User: The target is a negative transcriptional regulator from an unclassified Sphingomonas. Its site combines a helical surface with neighboring strands and loops.

Target sequence: MHPDRVFRMADDAARTFVRDEGFGVLFVGTPDGPRAAQVPVVTTADGALRFHVARTNAVTAHLEGATVLFVVQGPHAYISPRWCEAGPDEVPTWNYLSVEVEGAAHGIDRAALREQIDALAATYERAPQWSIDQIDPHKAEAMLDAIAGFELVPTALRGTAKLNQNKPAEVRARVTAALGDHPLAPWIQAA

Starting minibinder, 64 residues: GEDYTAEELIELFIEENDVSDEDAEEMWQFFDFLSDNQDGDEEYDEEELLEVLKKFLEVLVDDQ

Computed backbone of the complex, before any changes:
């Protein structure tokens, strides 16, 4: 997380960002070094993150009871000092959105795994297109047995929105214009 | 032992278990499902791979 408070996301904004993005990189320490998995997540009503990984993923054996880091990376861009028009000594920077969620991971039961899968389908399918109930029940059982569900209970939430908040509004307007259709532009404009 | 790729392990599994051509096609479709869920870490846990393949084959055989 960026140390300057001007770039800190309020916790509610960071939680909303994680829920709305719904996808990130899960990092876990192993004896052979850190490992990463890219996973979609579903946020529970009490703010935990649910995900699943293949049993065959080497990371899976390290998750139960581990402290993990889940990172949602938003838009990011190089910001040219020439766009800022604030003098010849200006230097380049990167603007970005990022949320770090840290906490313990614990396995969830089959019913909770099924719920997580259903919630992902409800979010991304145009209803009603796909449901696990369409698959042969015995094959579906074997597929569910081949994945492991987990829940991350957050103990820290660290959101960064580095969006030129330390600059005058006219500088943000010039940067927004220079970025054009870049996904970060509306974020900087609203900063 | 030897370092087998996941594809080599599946080929050996099919051969060693005398899997029919029809069931072998289903086993490869099941591998596609496993591959789709193998995000981030490119290495398979070989013991877990063989276990999930065994369970899936049991489903195919029991349905015939």
């Amino acid at each position: 997380m960026h140390p300057d408070r001007v770039f800190r996301m309020a916790d509610d904004a960071a939680r909303t960002f994680v829920r709305d993005e719904g996808f990130g990189v899960l990092f876990v320490g192993t004896p052979d070094g850190p490992r990463a998995a890219q996973v979609p997540v579903v946020t529970t009503a009490d703010g935990a993150l649910r995900f699943h990984v293949a049993r065959t993923n080497a990371v899976t054996a390290h998750l139960e009871g581990a402290t993990v880091l889940f990172v949602v990376q938003g838009p990011h861009a190089y910001i040219s000092p020439r766009w800022c028009e604030a003098g010849p000594d200006e230097v380049p920077t990167w603007n970005y959105l990022s949320v770090e969620v840290e906490g313990a991971a614990h396995g969830i039961d089959r019913a909770a795994l099924r719920e997580q899968i259903d919630a992902l389908a409800a979010t991304y399918e145009r209803a009603p297109q796909w449901s696990i109930d369409q698959i042969d029940p015995h094959k579906a059982e074997a597929m569910l047995d081949a994945i492991a569900g987990f829940e991350l209970v957050p103990t820290a939430l660290r959101g960064t929105a580095k969006l030129n908040q330390n600059k005058p509004a006219e500088v943000r307007a010039r940067v927004t214009a220079a970025l054009g259709d870049h996904p970060l532009a509306p974020w900087i404009q609203a900063a | 032992g030897e370092d087998y790729t996941a594809e080599e392990l599946i080929e050996l599994f099919i051969e060693e278990n005398d899997v029919s051509d029809e069931d072998a096609e289903e086993m490869w479709q099941f591998f596609d499902f496993l591959s789709d869920n193998q995000d981030g870490d490119e290495e398979y846990d070989e013991e877990e791979l063989l276990e999930v393949l065994k369970k899936f084959l049991e489903v195919l055989v029991d349905d015939q």

How do they meet?

Model: All structures here are computed, and every effect on binding is a judgment drawn from a model's rating of the interface, not a measurement.

On binder helix 2, Glu26 forms a salt bridge with target Lys139, while Phe30 and Phe33 rest against target Met143. The following binder loop meets target Gln38, Thr56 and Asn57. Binder helix 3 runs past target Arg55, Ala146, Lys139 and His138.

User: What does p.Glu26Arg do to the binder?

Model: It is expected to reduce affinity. Glu26 pairs with target Lys139, whereas the arginine variant has no reliably predicted placement. Turning attraction into repulsion is the likely cause. The starting design remains the incumbent.

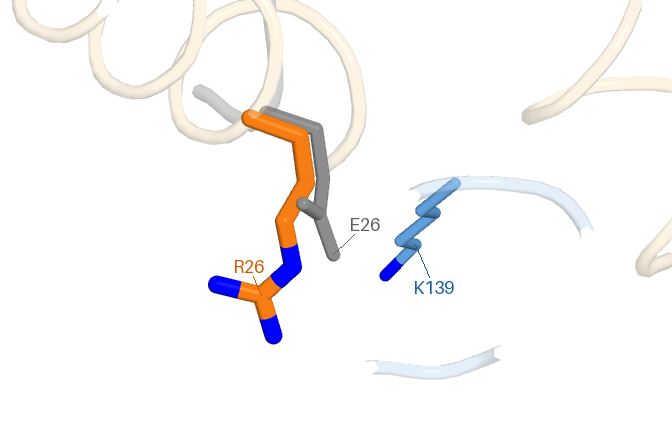
The change p.Glu26Arg, with the old side chain gray, the new one orange and target Lys139 blue. These views use one predicted model apiece and draw its polar contacts as dashes; the text follows the consensus of the predictions, so the two can differ.

User: What about p.Glu26Asp with p.Leu34Phe?

Model: The pair is disfavored by the calculation. In helix 2, Glu26 reaches target Lys139 and Leu34 grazes target Ala146; afterward, the binding arrangement is uncertain. Aspartate may be too short or phenylalanine too bulky, but this trial cannot separate them.

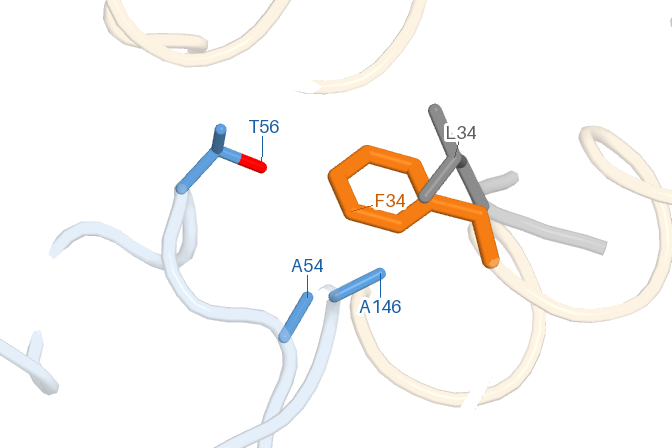
The change p.Leu34Phe beside target Ala54, Thr56 and Ala146.

User: And p.Asp39Gly, in the loop?

Model: Predicted affinity rises sharply, making this the incumbent. Asp39's backbone hydrogen-bonds to target Asn57, while Gly39 bonds backbone to backbone with target Gln38, replacing binder Gly40's bond to that residue. The binder's own Gln38 trades a bond to target Thr56's backbone for one from its backbone to Asn57. Binder Glu43 gains a salt bridge with target Arg35, and binder Tyr44 eases off Thr56. Glycine's flexibility probably lets the loop resettle.

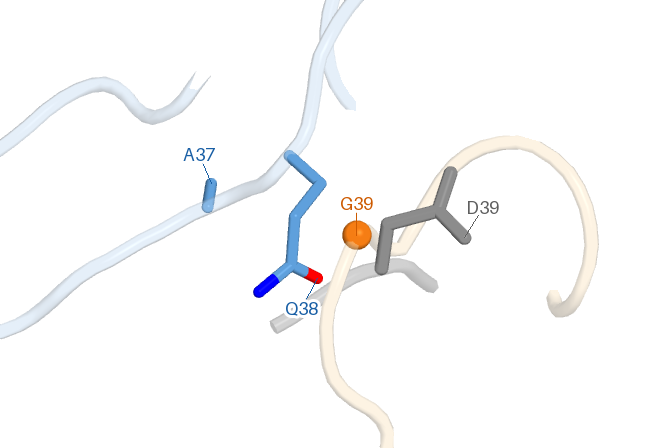
The change p.Asp39Gly beside target Ala37 and Gln38.

User: How do p.Leu34Val and p.Tyr44His fare together?

Model: They are favored by the calculation, and both are kept. Leu34 and Tyr44 only brush the target, whereas valine and histidine both sit against target Thr56. Smaller side chains may fit better here, although neither earns separate credit. Binder Glu43 loses its salt bridge and a backbone bond with target Ala58.

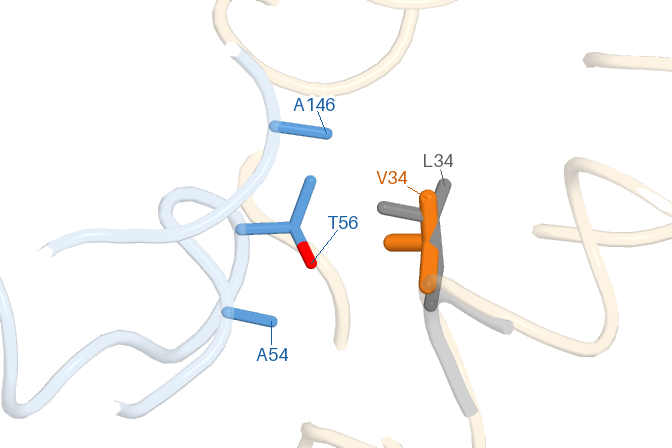
The change p.Leu34Val near target Ala54, Thr56 and Ala146.

User: What follows from p.Val52Ser with p.Leu60Phe, in helix 3?

Model: Predicted affinity falls steeply. Serine retains little of valine's contact with target Ala146, although phenylalanine leans on target Lys139, which leucine only skims. Binder Val34 and Leu49 lose their packing against target Thr56, and binder Glu48 its salt bridge with target Arg55. Weakened nonpolar packing may be responsible.

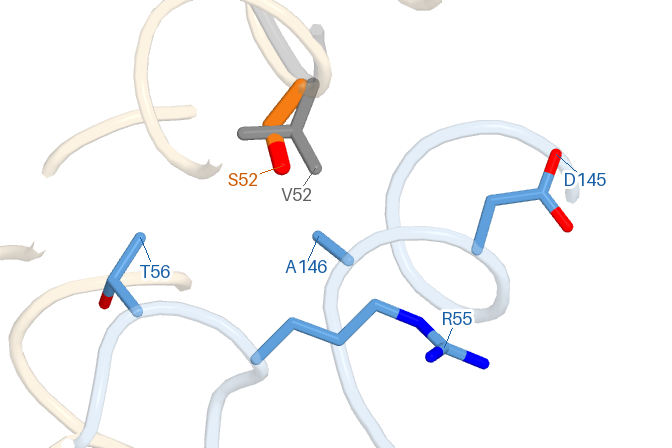
The change p.Val52Ser among target Arg55, Thr56, Asp145 and Ala146.

User: And p.Phe30Arg?

Model: It is strongly disfavored by the calculation. Phe30 covers target Met143 and Ala146; with arginine, no dependable complex emerges. This nonpolar patch probably cannot compensate for burying a charge.

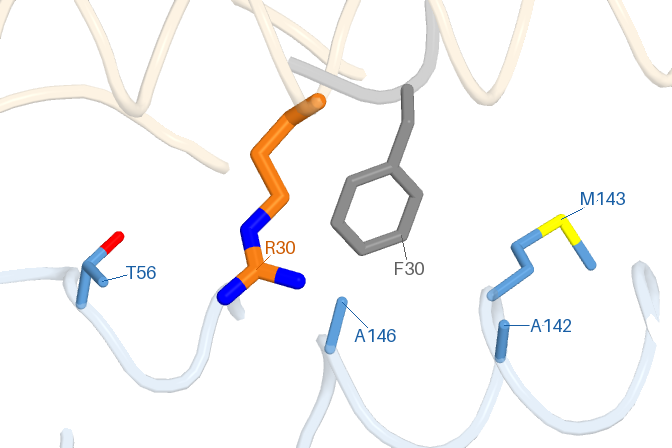
The change p.Phe30Arg near target Thr56, Ala142, Met143 and Ala146.

User: What about p.Phe33Arg, one helical turn along?

Model: It is expected to reduce affinity greatly. Phe33 lies against target Met143 and Ile147, and the variant cannot be placed with confidence. Those hydrophobic neighbors presumably suit a ring better than a charged group.

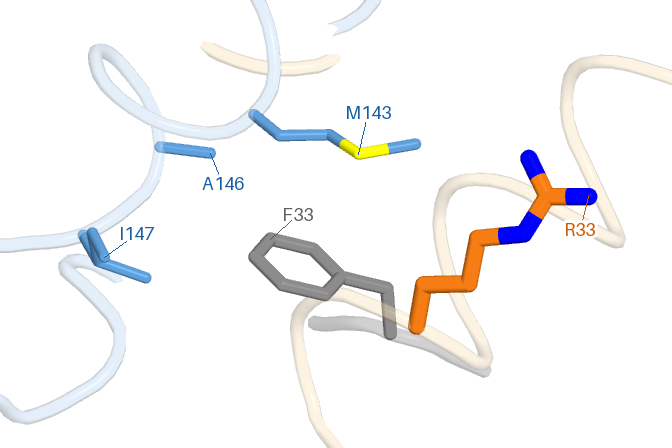
The change p.Phe33Arg beside target Met143, Ala146 and Ile147.

User: How does p.Val34Ile with p.Leu49Tyr compare?

Model: Predicted affinity falls. Both positions contact target Thr56 before and after, but binder His44, Asp45 and Glu48 lose their packing there, even as Glu43 regains its backbone bond with target Ala58. The larger side chains may crowd their neighbors away.

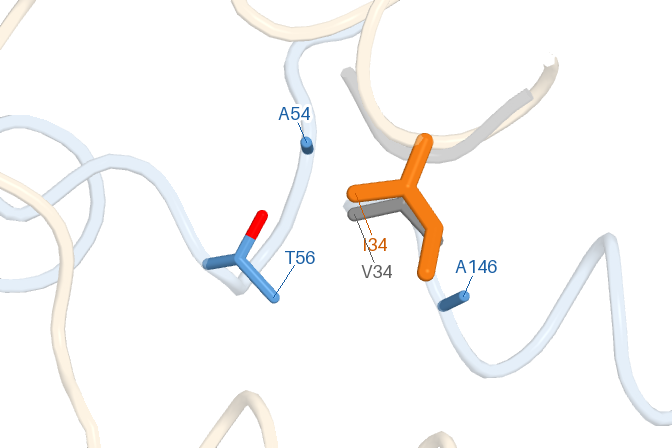
The change p.Val34Ile with target Ala54, Thr56 and Ala146.

User: What does p.His44Lys do?

Model: The calculation strongly disfavors it. The loop histidine rests on target Thr56, which lysine hardly reaches. A flexible, charged chain seems a poor substitute for the compact ring.

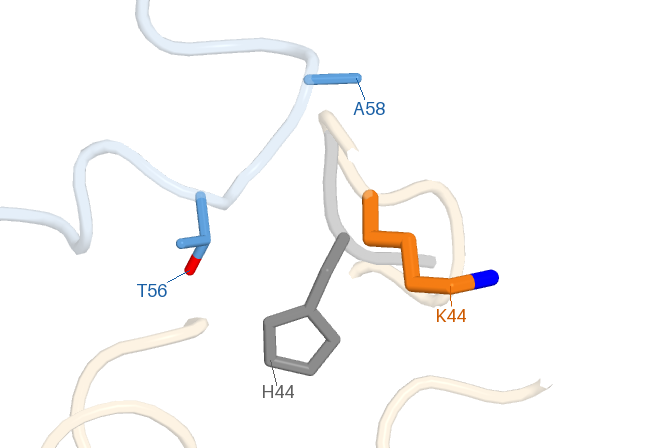
The change p.His44Lys near target Thr56 and Ala58.

User: And p.Val34Tyr?

Model: Predicted affinity falls sharply. Valine fits against target Thr56, while tyrosine leaves the binder's position unresolved. The space probably cannot accommodate a large aromatic group.

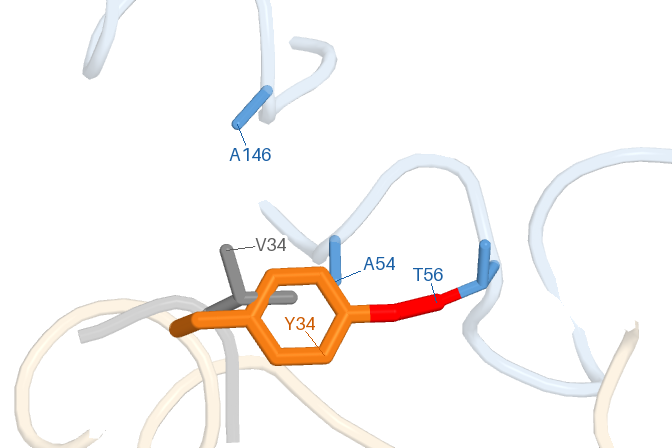
The change p.Val34Tyr beside target Ala54, Thr56 and Ala146.

User: What about p.Glu48Val with p.Asp63Gln, in helix 3?

Model: Together they are expected to enhance affinity, and both join the incumbent. Valine gives up glutamate's salt bridge with target Arg55 but preserves packing against Arg55 and Thr56. Asp63 sits near the similarly charged target Asp136, whereas glutamine hydrogen-bonds to it. Binder Glu42 also gains contact with target Asn57. Relieved repulsion is plausible, though neither change is tested alone.

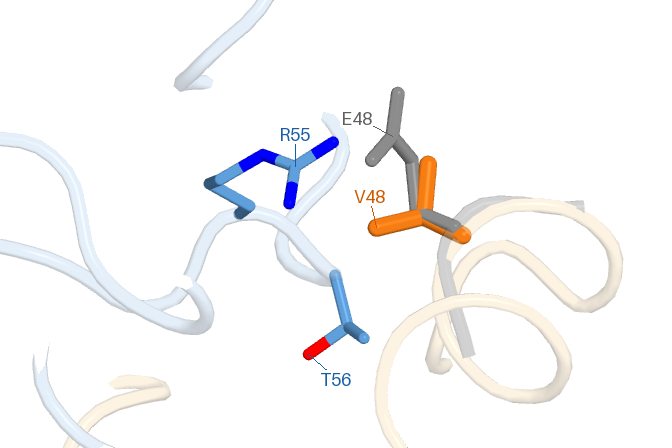
The change p.Glu48Val beside target Arg55 and Thr56.

User: How does p.Phe33Gln fare?

Model: It is heavily disfavored by the calculation. The ring's packing against target Met143 and Ile147 gives way to an uncertain complex, suggesting that even an uncharged polar group is unsuitable here.

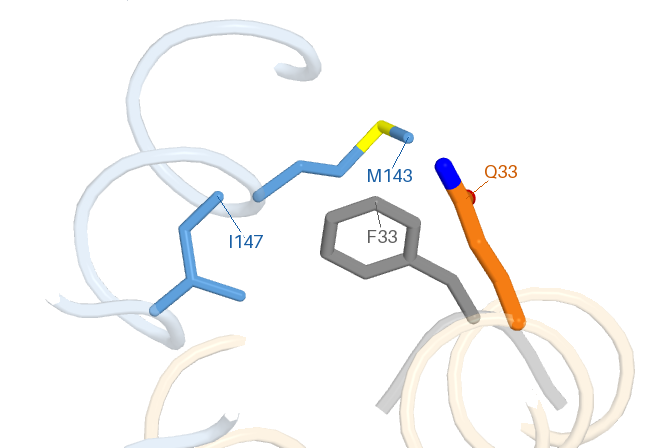
The change p.Phe33Gln, overlaid on the earlier design's pose, with target Met143 and Ile147.

User: And p.Phe33Leu?

Model: Predicted affinity falls a long way. Leucine keeps contact with target Met143 but loses Ile147. Binder Phe30 shifts from target Ala146 to Ala142, binder Val34 shifts from target Thr56 to Ala146, and binder Asn37 loses its hydrogen bond to target His52. Apparently the ring's size and shape matter as well as its hydrophobicity.

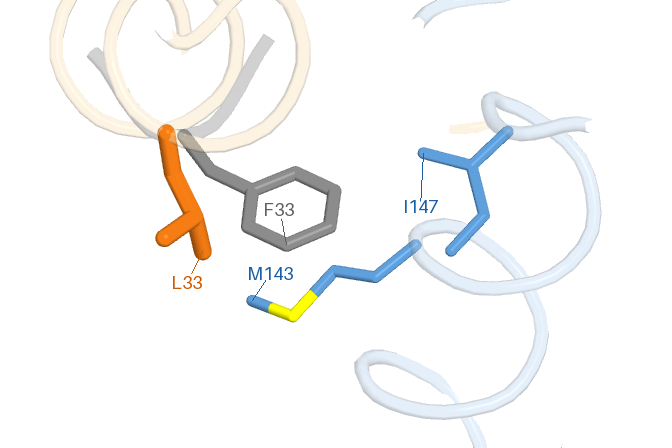
The change p.Phe33Leu beside target Met143 and Ile147.

User: What does p.Asp41Ala do in the loop?

Model: Predicted affinity rises, giving a new incumbent. Aspartate has no consistent target contact, and alanine only grazes target Asn57. Binder Gln38 gains packing against target Ala54, while binder Glu42 loses its packing against Asn57. The effect may come through loop shape; direct contacts hardly explain it.

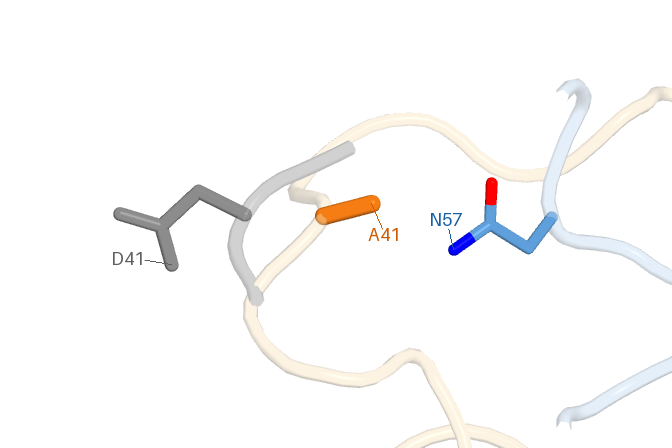
The change p.Asp41Ala near target Asn57.

User: What about p.His44Thr with p.Val59Gln?

Model: This pair is expected to reduce affinity substantially. His44 lies against target Thr56, and Val59, in helix 3, against target His138 and Lys139. The variant has no trustworthy placement, and losing either contact could contribute.

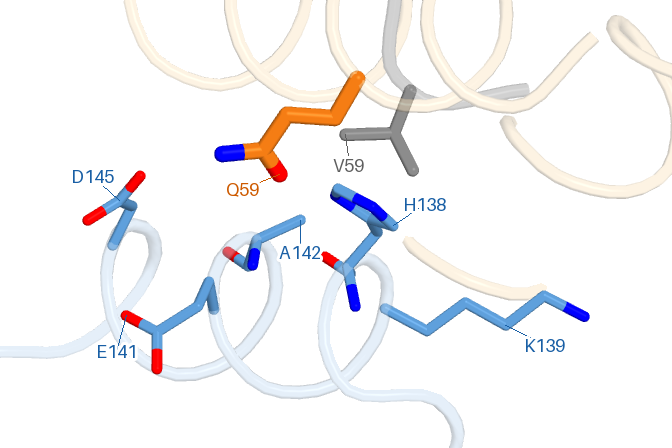
The change p.Val59Gln among target His138, Lys139, Glu141, Ala142 and Asp145.

User: And p.Phe30Asn with p.Gln38Asn?

Model: The calculation disfavors them by a wide margin. Phe30 covers target Met143 and Ala146, while binder Gln38 contacts target Ala54 and hydrogen-bonds to Thr56 and Asn57. With both asparagines, the docking becomes unreliable. Lost hydrophobic surface, shorter hydrogen-bonding reach or both could explain it.

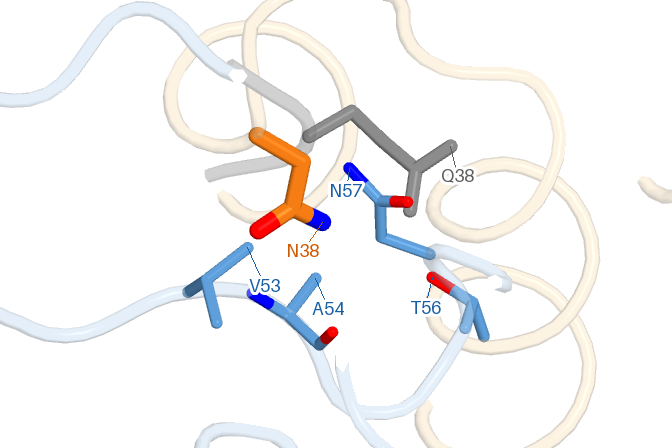
The change p.Gln38Asn, overlaid on the earlier design's pose, with target Val53, Ala54, Thr56 and Asn57.

User: How do p.Glu43Tyr and p.Val52Thr fare?

Model: Predicted affinity falls steeply. The loop glutamate only brushes target Thr56, and tyrosine settles against target Arg35. Threonine, however, loosens valine's contact with target Ala146. Binder Val34 loses its packing against Thr56, and binder Asn37 shifts from target Ala54 and Ile147 toward His52. As with serine, polarity at binder position 52 is a suspect, but neither trial isolates it.

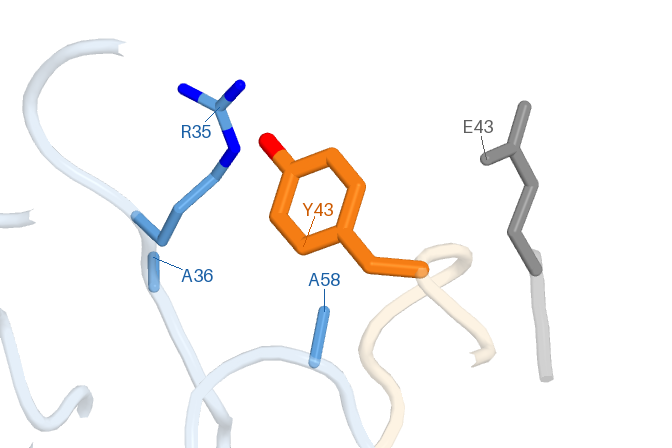
The change p.Glu43Tyr near target Arg35, Ala36 and Ala58.

User: Which design comes out best overall?

Model: The incumbent carrying p.Leu34Val, p.Asp39Gly, p.Asp41Ala, p.Tyr44His, p.Glu48Val and p.Asp63Gln. Its modelled interface is confident, and its predicted affinity is far above the starting design's.

Final sequence: GEDYTAEELIELFIEENDVSDEDAEEMWQFFDFVSDNQGGAEEHDEEVLLEVLKKFLEVLVDQQ

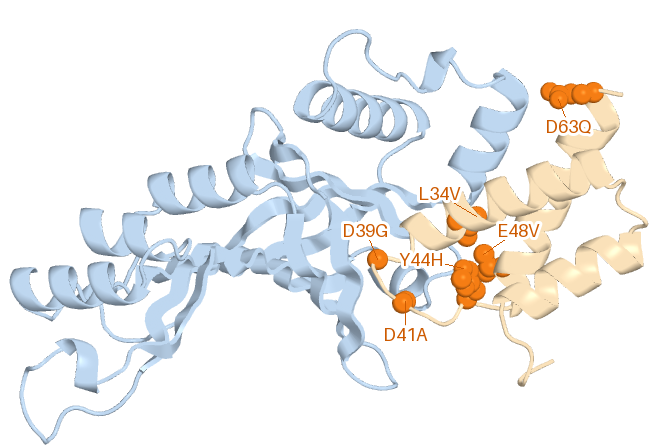
The final complex, with the target pale blue, the binder pale orange and side chains differing from the start as orange spheres.

User: What does this target want from a binder?

Model: The predictions favor hydrophobic cover for target Met143, Ala146 and Ile147, supplied by binder Phe30, Phe33 and Val52. Around target Thr56, they favor compact side chains, as in binder Val34 and His44. The preferred loop contains Gly39 and Ala41, with binder Asn37, Gln38, Gly39 and Asp45 providing hydrogen bonds. At the edges, they favor binder Glu26 opposite target Lys139 and, as a pair, binder Val48 against target Arg55 and neutral Gln63 beside target Asp136.

On the binder, the predictions argue against arginine at 26 or 30, giving up the ring at 33, tyrosine at 34 and lysine at 44. With less certainty, because the changes come in pairs, they also discourage polar side chains at 52 and 59.